The target, a HicB family protein from Bacillota: MMKLFYPAVFEKEEDGRYFVYFPDIEGCNTQGDTIDQAYEMAFDALGLVLSHYKDNNIEIPTPSEPKSIELSDNQVAVIVQFDMLEYQKKYESKAVKKTLTIPSWLNELAIEQNINFSQVLQDALMNKVNM

The starting antibody Fv: VH: EVQLVQSGAEVKKPGESLKISCKGSGYISPINAIGWVRQMPGKGLEWMGIILPGLSFIRYSPSFQGQVTISADKSITTAYLQWSSLKASDTAMYYCARSLGFSPFDYWGQGTLVTVSS VL: DIVMTQTPLSSPVTLGQPASISCRSSQSLLRSNGINRLSWLQQRPGQPPRLLIYDASKRFSGVPDRFSGSGAGTDFTLKISRVEAEDVGVYYCMQDYSSSSTFGGGTKVEIK

Modelled complex:
């Protein structure tokens, strides 16, 4: 859920340039003069399109398994990441209050050290959800 | 409905600069591309180039590379076609057209007639 | 660049009769996913072009069913089953297989 991985088909044209499309995302096509540029374009296009889907409440397509994609000799499947958590951190950062209990000795030590309880909790949760 | 509205007709002299515009309205995908097409008087269509403003990507036809500049504003709704020094041979109708991720041109502007004469 | 060759250059047609326009590309337009990257455009007199057919055979929204596309690889055909007065104009094929698209030279359809 936090990170989604979409196969992109990189098709090499006769002039050595690349055409790229995402089987799971209609109309998300890019290109590049080199495979490096084509990858950068594909990464950015995926991020832009899926962010647009989120902003407009459009359902995010389920990624296909890479093995299910038929490829010709001039094609390669490349896995491209969309990071849902990075999107949520950027656009959905509303604070929520939680009431918790901790041992009194730990509370007193944390107060003495001026520890920010909210920040420590957030960092720990981020690690647990495998950001 | 997607609509493309181009700037008005231009009458120029050789050597002058020119920048014409194409403004999109309606649903605009962040991967909208705008292509520019020239049609010389009585002639067919010529693909000049394409810009994908959301990705800061521009591609020119080899025939037009170095001859014109394609750009877009930061809002990604307006694309531009620009000459630094017009020639009489630039007299033509110029169309913009929309493409989703380098797909077919599905919506077209009304055209901008550019006349370059001494 | 991929060269697109259209024939005929001019097609005078009697109202109500069929018209057929051919387009040949200098290389295959067939992608490995089975899609031929070929479109047909219509330009009526004094108007901008409009999309008729994409992916060689699919009609664009609002295009009458008297327009049909066929073909694959390097050879494509646009057919108008019964030509109407509003069909007068120039028809272009276009490839979007390459990152640098190209047009055919155009075919003028006119009523004789």
């Amino acid at each position: 859920m936090m990170k989604l991985f979409y196969p992109a088909v990189f098709e090499k044209e006769e002039d050595g340039r690349y055409f790229v499309y995402f089987p799971d995302i209609e109309g998300c096509n890019t290109q590049g003069d080199t495979i490096d540029q084509a990858y950068e374009m594909a990464f950015d296009a995926l991020g832009l399109v899926l962010s647009h889907y989120k902003d407009n409440n459009i359902e995010i397509p389920t990624p296909s398994e890479p093995k299910s994609i038929e490829l010709s000799d001039n094609q390669v499947a490349v896995i491209v990441q969309f990071d849902m958590l990075e999107y949520q951190k950027k656009y959905e950062s509303k604070a929520v209050k939680k009431t918790l209990t901790i041992p009194s000795w730990l509370n007193e030590l944390a107060i003495e050290q001026n520890i920010n309880f909210s920040q420590v909790l957030q960092d720990a949760l981020m690690n647990k959800v495998n950001m | 409905e997607v609509q493309l509205v181009q700037s008005g007709a231009e009458v120029k002299k050789p050597g002058e600069s020119l920048k014409i515009s194409c403004k999109g309205s309606g649903y605009i995908s962040p991967i909208n591309a705008i292509g520019w097409v020239r049609q010389m008087p009585g002639k067919g269509l010529e693909w000049m180039g394409i810009i994908l403003p959301g990705l800061s990507f521009i591609r020119y036809s080899p025939s037009f590379q170095g001859q014109v500049t394609i750009s877009a504003d930061k809002s990604i709704t307006t694309a531009y076609l620009q000459w630094s020094s017009l020639k009489a041979s630039d007299t033509a109708m110029y169309y913009c057209a929309r493409s989703l991720g380098f797909s077919p041109f599905d919506y077209w502007g009304q055209g901008t007639l550019v006349t370059v004469s001494s | 660049d991929i060269v697109m060759t259209q024939t005929p250059l001019s097609s005078p047609v009697t109202l109500g009769q069929p018209a057929s326009i051919s387009c040949r590309s200098s290389q295959s337009l067939l992608r490995s996913n089975g899609i031929n990257r070929l479109s047909w455009l219509q330009q009526r007199p004094g108007q901008p072009p409009r999309l008729l057919i994409y992916d060689a055979s699919k009609r664009f929204s609002g295009v009458p069913d008297r327009f049909s596309g066929s073909g694959a690889g390097t050879d494509f055909t646009l057919k108008i089953s019964r030509v109407e007065a509003e069909d007068v104009g120039v028809y272009y094929c276009m490839q979007d297989y390459s990152s640098s698209s190209t047009f055919g030279g155009g075919t003028k359809v006119e009523i004789k």

The site spans a helical face of the target, including Glu40, Met41, Asp44 and Leu48, and strands carrying Arg17, Phe19, Asn29 and Gln31, with Asp33 in a loop. Antibody residues are marked HC (heavy chain) or LC (light chain) and numbered sequentially along each chain; unmarked residues are the target's. All structures and outcomes here come from computation, and none has been measured.

## Candidate 1: HC Phe57Tyr

HC Phe57, in CDR-H2, rests against Gln31 and Met41. With tyrosine there, predicted binding is reduced. The model finds no reliable pose, so it is only a guess that the added hydroxyl is poorly accommodated beside Met41.

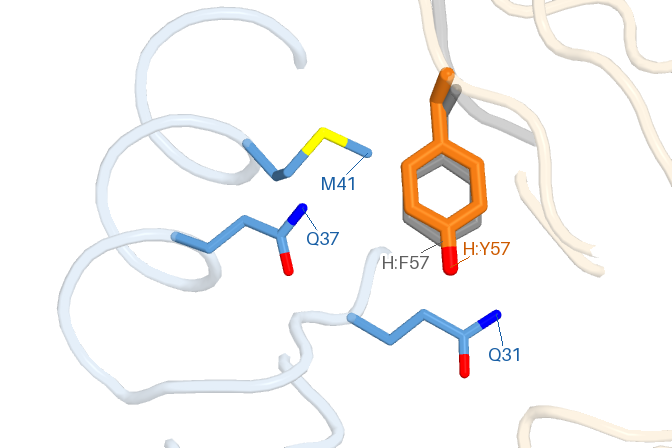
HC Phe57Tyr near Gln31, Gln37 and Met41, with the old side chain gray, the new one orange and target residues blue. Here and below, any dashes link polar atoms that lie close in one sampled model; the text goes by what most predictions agree on, which may be fewer bonds.

## Candidate 2: HC Arg59Lys

HC Arg59, also in CDR-H2, forms a salt bridge with Asp33 while lying near the positively charged Arg17. Lysine comes out behind in the prediction, and its placement is uncertain. Since the charge is kept, arginine's reach or its broad guanidinium group may matter.

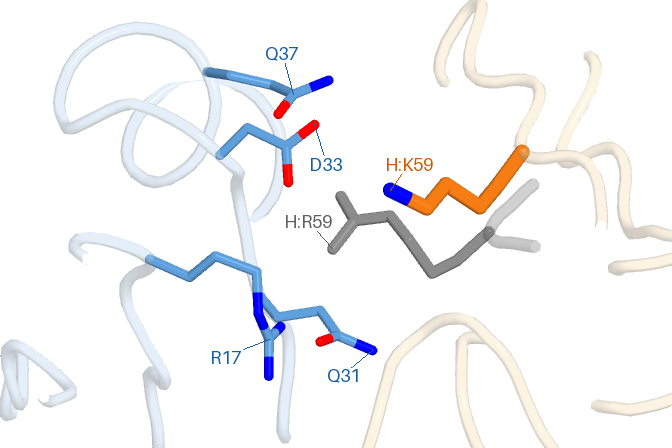
HC Arg59Lys beside Arg17 and Asp33.

## Candidate 3: HC Leu55Tyr/LC Asp96Tyr

HC Leu55 sits against Met41, Asp44, Ala45 and Leu48, while LC Asp96, in CDR-L3, makes no lasting target contact. Predicted binding is greatly improved, and this becomes the working design.

HC Tyr55 lies on Glu40 and Met41, hydrogen bonds to Asp44 and has a backbone hydrogen bond with Gln37. LC Tyr96 still has no consistent partner. The pose also shifts, with HC Pro30 trading Leu48 and His52 for Asp44 and Tyr91. A ring tipped with a hydroxyl plausibly suits this partly greasy, partly acidic helix, but this comparison cannot separate the two swaps.

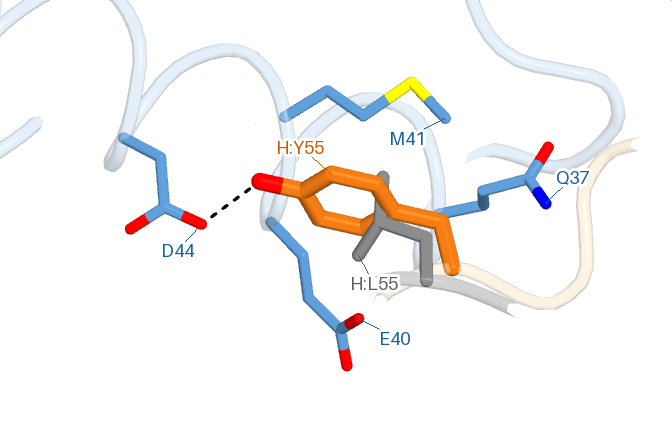
HC Leu55Tyr near Gln37, Glu40, Met41 and Asp44, with the old binder laid onto the new pose.

## Candidate 4: HC Arg59Tyr/HC Phe102Asn

HC Arg59 pairs with Asp33 and touches Arg17; HC Phe102, in CDR-H3, leans on Gln31. This candidate falls far behind in the prediction, without a dependable pose. Tyrosine cannot keep the salt bridge and asparagine offers less surface than phenylalanine, so either swap could contribute.

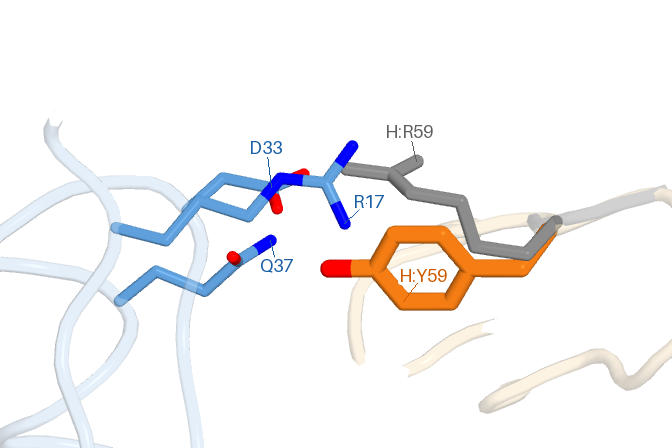
HC Arg59Tyr near Arg17 and Asp33, with the variant laid onto the earlier pose.

## Candidate 5: HC Phe57Arg/LC Arg37Ser

HC Phe57 now contacts Asp33 and Met41, and LC Arg37, in CDR-L1, hydrogen bonds to Asn29. Together the swaps sharply reduce predicted binding. The pose is too uncertain to read, though a charge beside Met41 and a much shorter LC side chain are both possible costs.

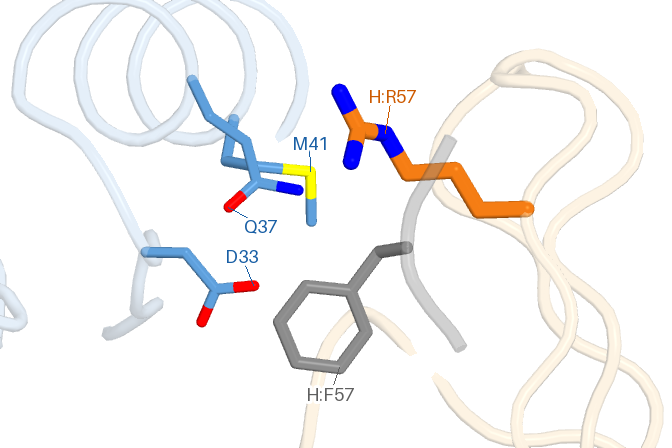
HC Phe57Arg beside Asp33, Gln37 and Met41.

## Candidate 6: HC Tyr55Leu

This swap restores leucine in place of the ring that contacts Glu40, Met41 and Asp44, leaving LC Tyr96 alone. Predicted binding is greatly reduced, and no convincing pose emerges. That isolates HC Tyr55 as important and suggests it supplies much of candidate 3's gain.

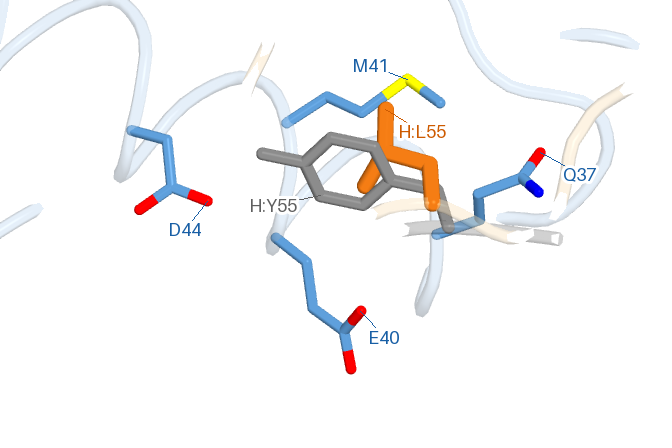
HC Tyr55Leu near Glu40, Met41 and Asp44, with the variant overlaid on the earlier pose.

## Candidate 7: HC Phe102Gln

Glutamine replaces the ring lying against Gln31, and the candidate comes out behind in the prediction. HC Gln102 touches Phe19, Thr30 and Gln31 and makes a backbone-to-backbone hydrogen bond with Asn29, but LC Tyr97 loses its backbone hydrogen bond with Gln31. That loss, or the cost of stripping water from an amide, may outweigh the new contacts.

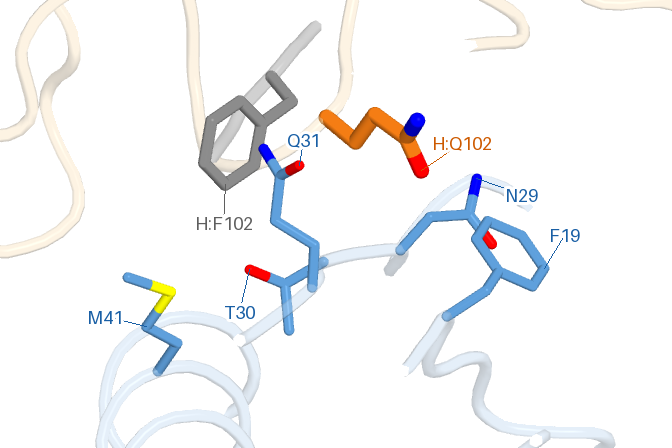
HC Phe102Gln among Phe19, Asn29, Thr30 and Gln31.

## Candidate 8: HC Arg59Asn

The arginine between Asp33 and Arg17 becomes a short, neutral residue. Predicted binding is reduced. HC Asn59 only grazes Arg17, the salt bridge is gone, and HC Phe57 slips off Met41. Pairing with Asp33 seems worth more than relieving the repulsion from Arg17.

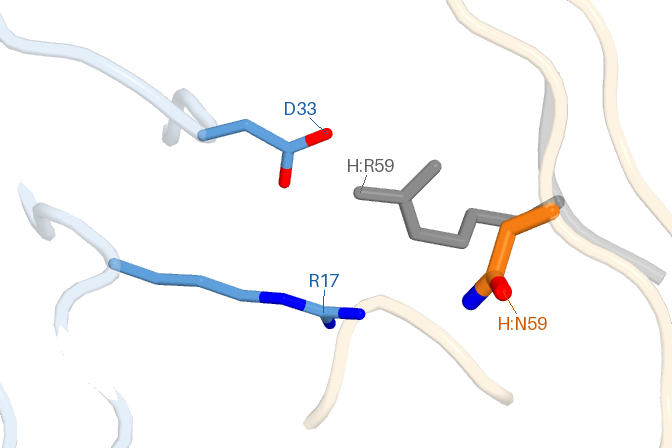
HC Arg59Asn with Arg17 and Asp33.

## Candidate 9: HC Tyr55Trp

A larger aromatic takes over from the tyrosine bonded to Asp44 and Gln37. It finishes behind the working design in the prediction. HC Trp55 covers Glu40, Met41 and Asp44 but makes neither hydrogen bond, which suggests that ring contact alone is not enough.

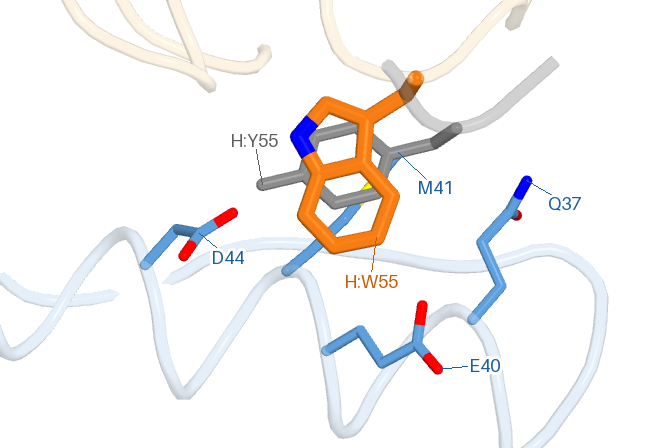
HC Tyr55Trp against Gln37, Glu40, Met41 and Asp44.

## Candidate 10: HC Tyr55Lys/HC Phe102Asn

Two rings are exchanged, one on the helix at Glu40, Met41 and Asp44, the other on Gln31. The result is reduced predicted binding. HC Lys55 touches Met41 and forms a salt bridge with Asp44, while HC Asn102 touches Thr30 and hydrogen bonds to Gln31. HC Phe57 loses Met41. The polar gains apparently fail to repay the lost aromatic packing, though neither swap can be blamed alone.

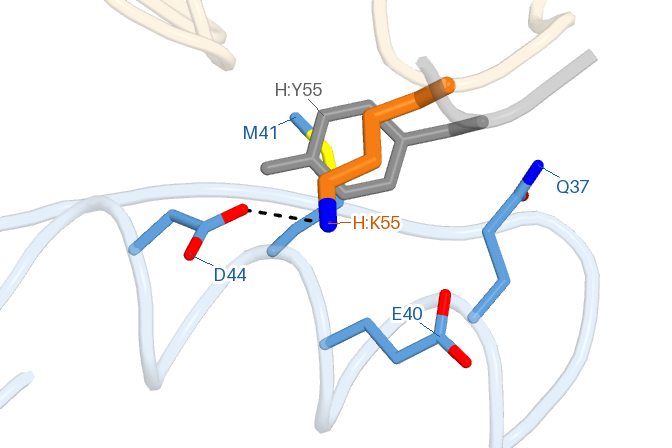
HC Tyr55Lys near Glu40, Met41 and Asp44.

## Candidate 11: HC Ile28Leu/HC Ser56Asp

HC Ile28, in CDR-H1, just brushes Tyr91, and HC Ser56, in CDR-H2, has no stable target contact. The pair comes out ahead in the prediction, and both swaps join the working design. The new residues engage the target no more than the old ones, so the contacts do not explain the gain.

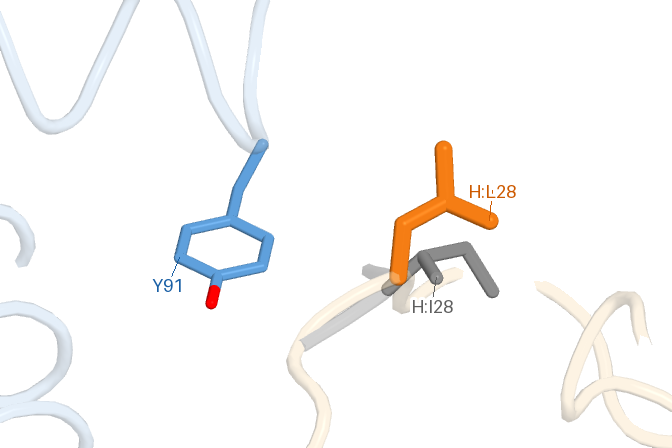
HC Ile28Leu beside Tyr91.

## Candidate 12: LC Arg37Phe

In the current working design, LC Arg37 makes only glancing contact with Phe19, Asn29 and Gln31. Predicted binding is improved with phenylalanine, which is carried forward.

The ring settles against Phe19 and Asn29. Nearby, LC Asn33 gives up a hydrogen bond to Asn29 and gains contact with Phe19, while HC Ile31 moves from Met41 to Asp44 and Leu48. The aromatic Phe19 probably favors a neighboring ring over a flexible, loosely engaged charge.

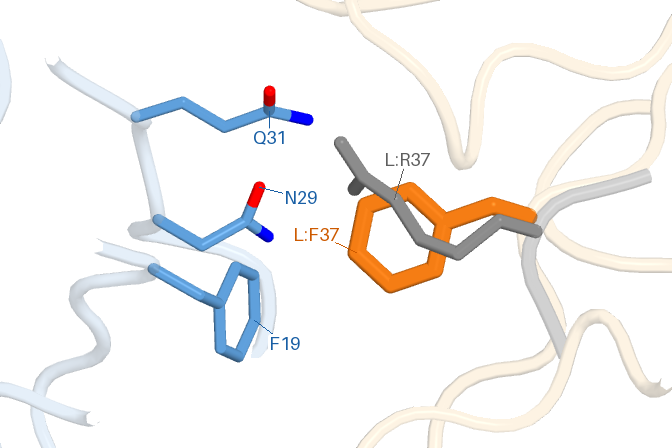
LC Arg37Phe with Phe19, Asn29 and Gln31.

## Candidate 13: LC Ile35Phe

LC Ile35, in the same loop, lightly touches Gly27 and Asn29. With phenylalanine here, predicted binding is reduced. The ring lies against Glu26, and other contacts appear, including HC Leu52 with Met41. These gains leave the decline unexplained, although an acidic residue may be a poor partner for the ring.

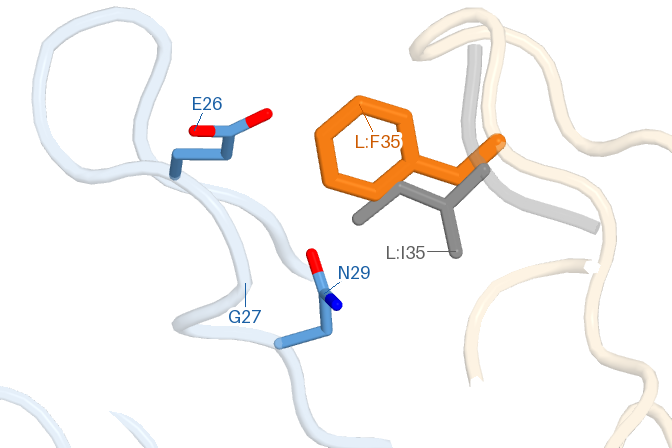
LC Ile35Phe near Glu26, Gly27 and Asn29.

## Candidate 14: HC Ile31Asn/LC Ser32Thr

HC Ile31, in CDR-H1, nestles against Asp44, Ala45 and Leu48; LC Ser32 hydrogen bonds to Glu11 and Gln75. The candidate lands far behind in the prediction. HC Asn31 keeps only Asp44, and LC Thr32 keeps only Glu11. Lost hydrophobic contact, the missing hydrogen bond or both could be responsible.

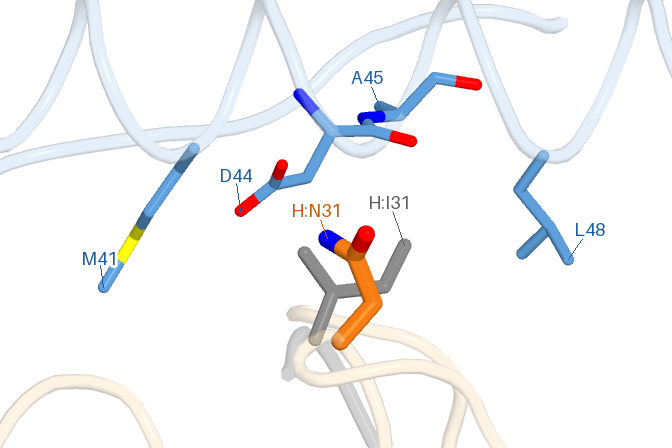
HC Ile31Asn beside Asp44, Ala45 and Leu48.

## The final design and what the target wants

Candidate 12 ranks highest, with predicted binding far ahead of the start. It carries HC Ile28Leu/HC Leu55Tyr/HC Ser56Asp/LC Arg37Phe/LC Asp96Tyr.

Its sequence: VH: EVQLVQSGAEVKKPGESLKISCKGSGYLSPINAIGWVRQMPGKGLEWMGIILPGYDFIRYSPSFQGQVTISADKSITTAYLQWSSLKASDTAMYYCARSLGFSPFDYWGQGTLVTVSS VL: DIVMTQTPLSSPVTLGQPASISCRSSQSLLRSNGINFLSWLQQRPGQPPRLLIYDASKRFSGVPDRFSGSGAGTDFTLKISRVEAEDVGVYYCMQYYSSSSTFGGGTKVEIK

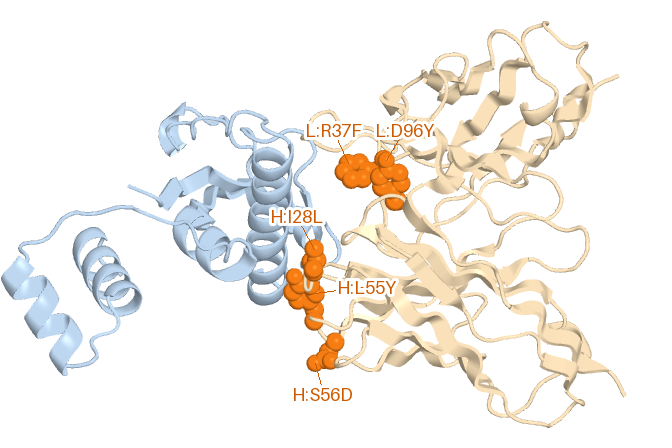
The final complex, with the target pale blue, the binder pale orange and side chains that differ from the start as orange spheres.

On the helical face, the predictions most clearly favor tyrosine at HC 55, where it both covers Met41 and hydrogen bonds to Asp44. They also favor phenylalanine at HC 57 against Met41, and arginine at HC 59 to reach Asp33 despite nearby Arg17. Over the strands, they prefer phenylalanine at HC 102 against Gln31 and at LC 37 against Phe19. Hydrophobic HC Ile31 and small, polar LC Ser32 look worth keeping, though they are tested only together.

The predictions argue against leucine or tryptophan at HC 55, lysine or asparagine at HC 59, more polar replacements for HC Phe57 and HC Phe102, and phenylalanine at LC 35 beside Glu26.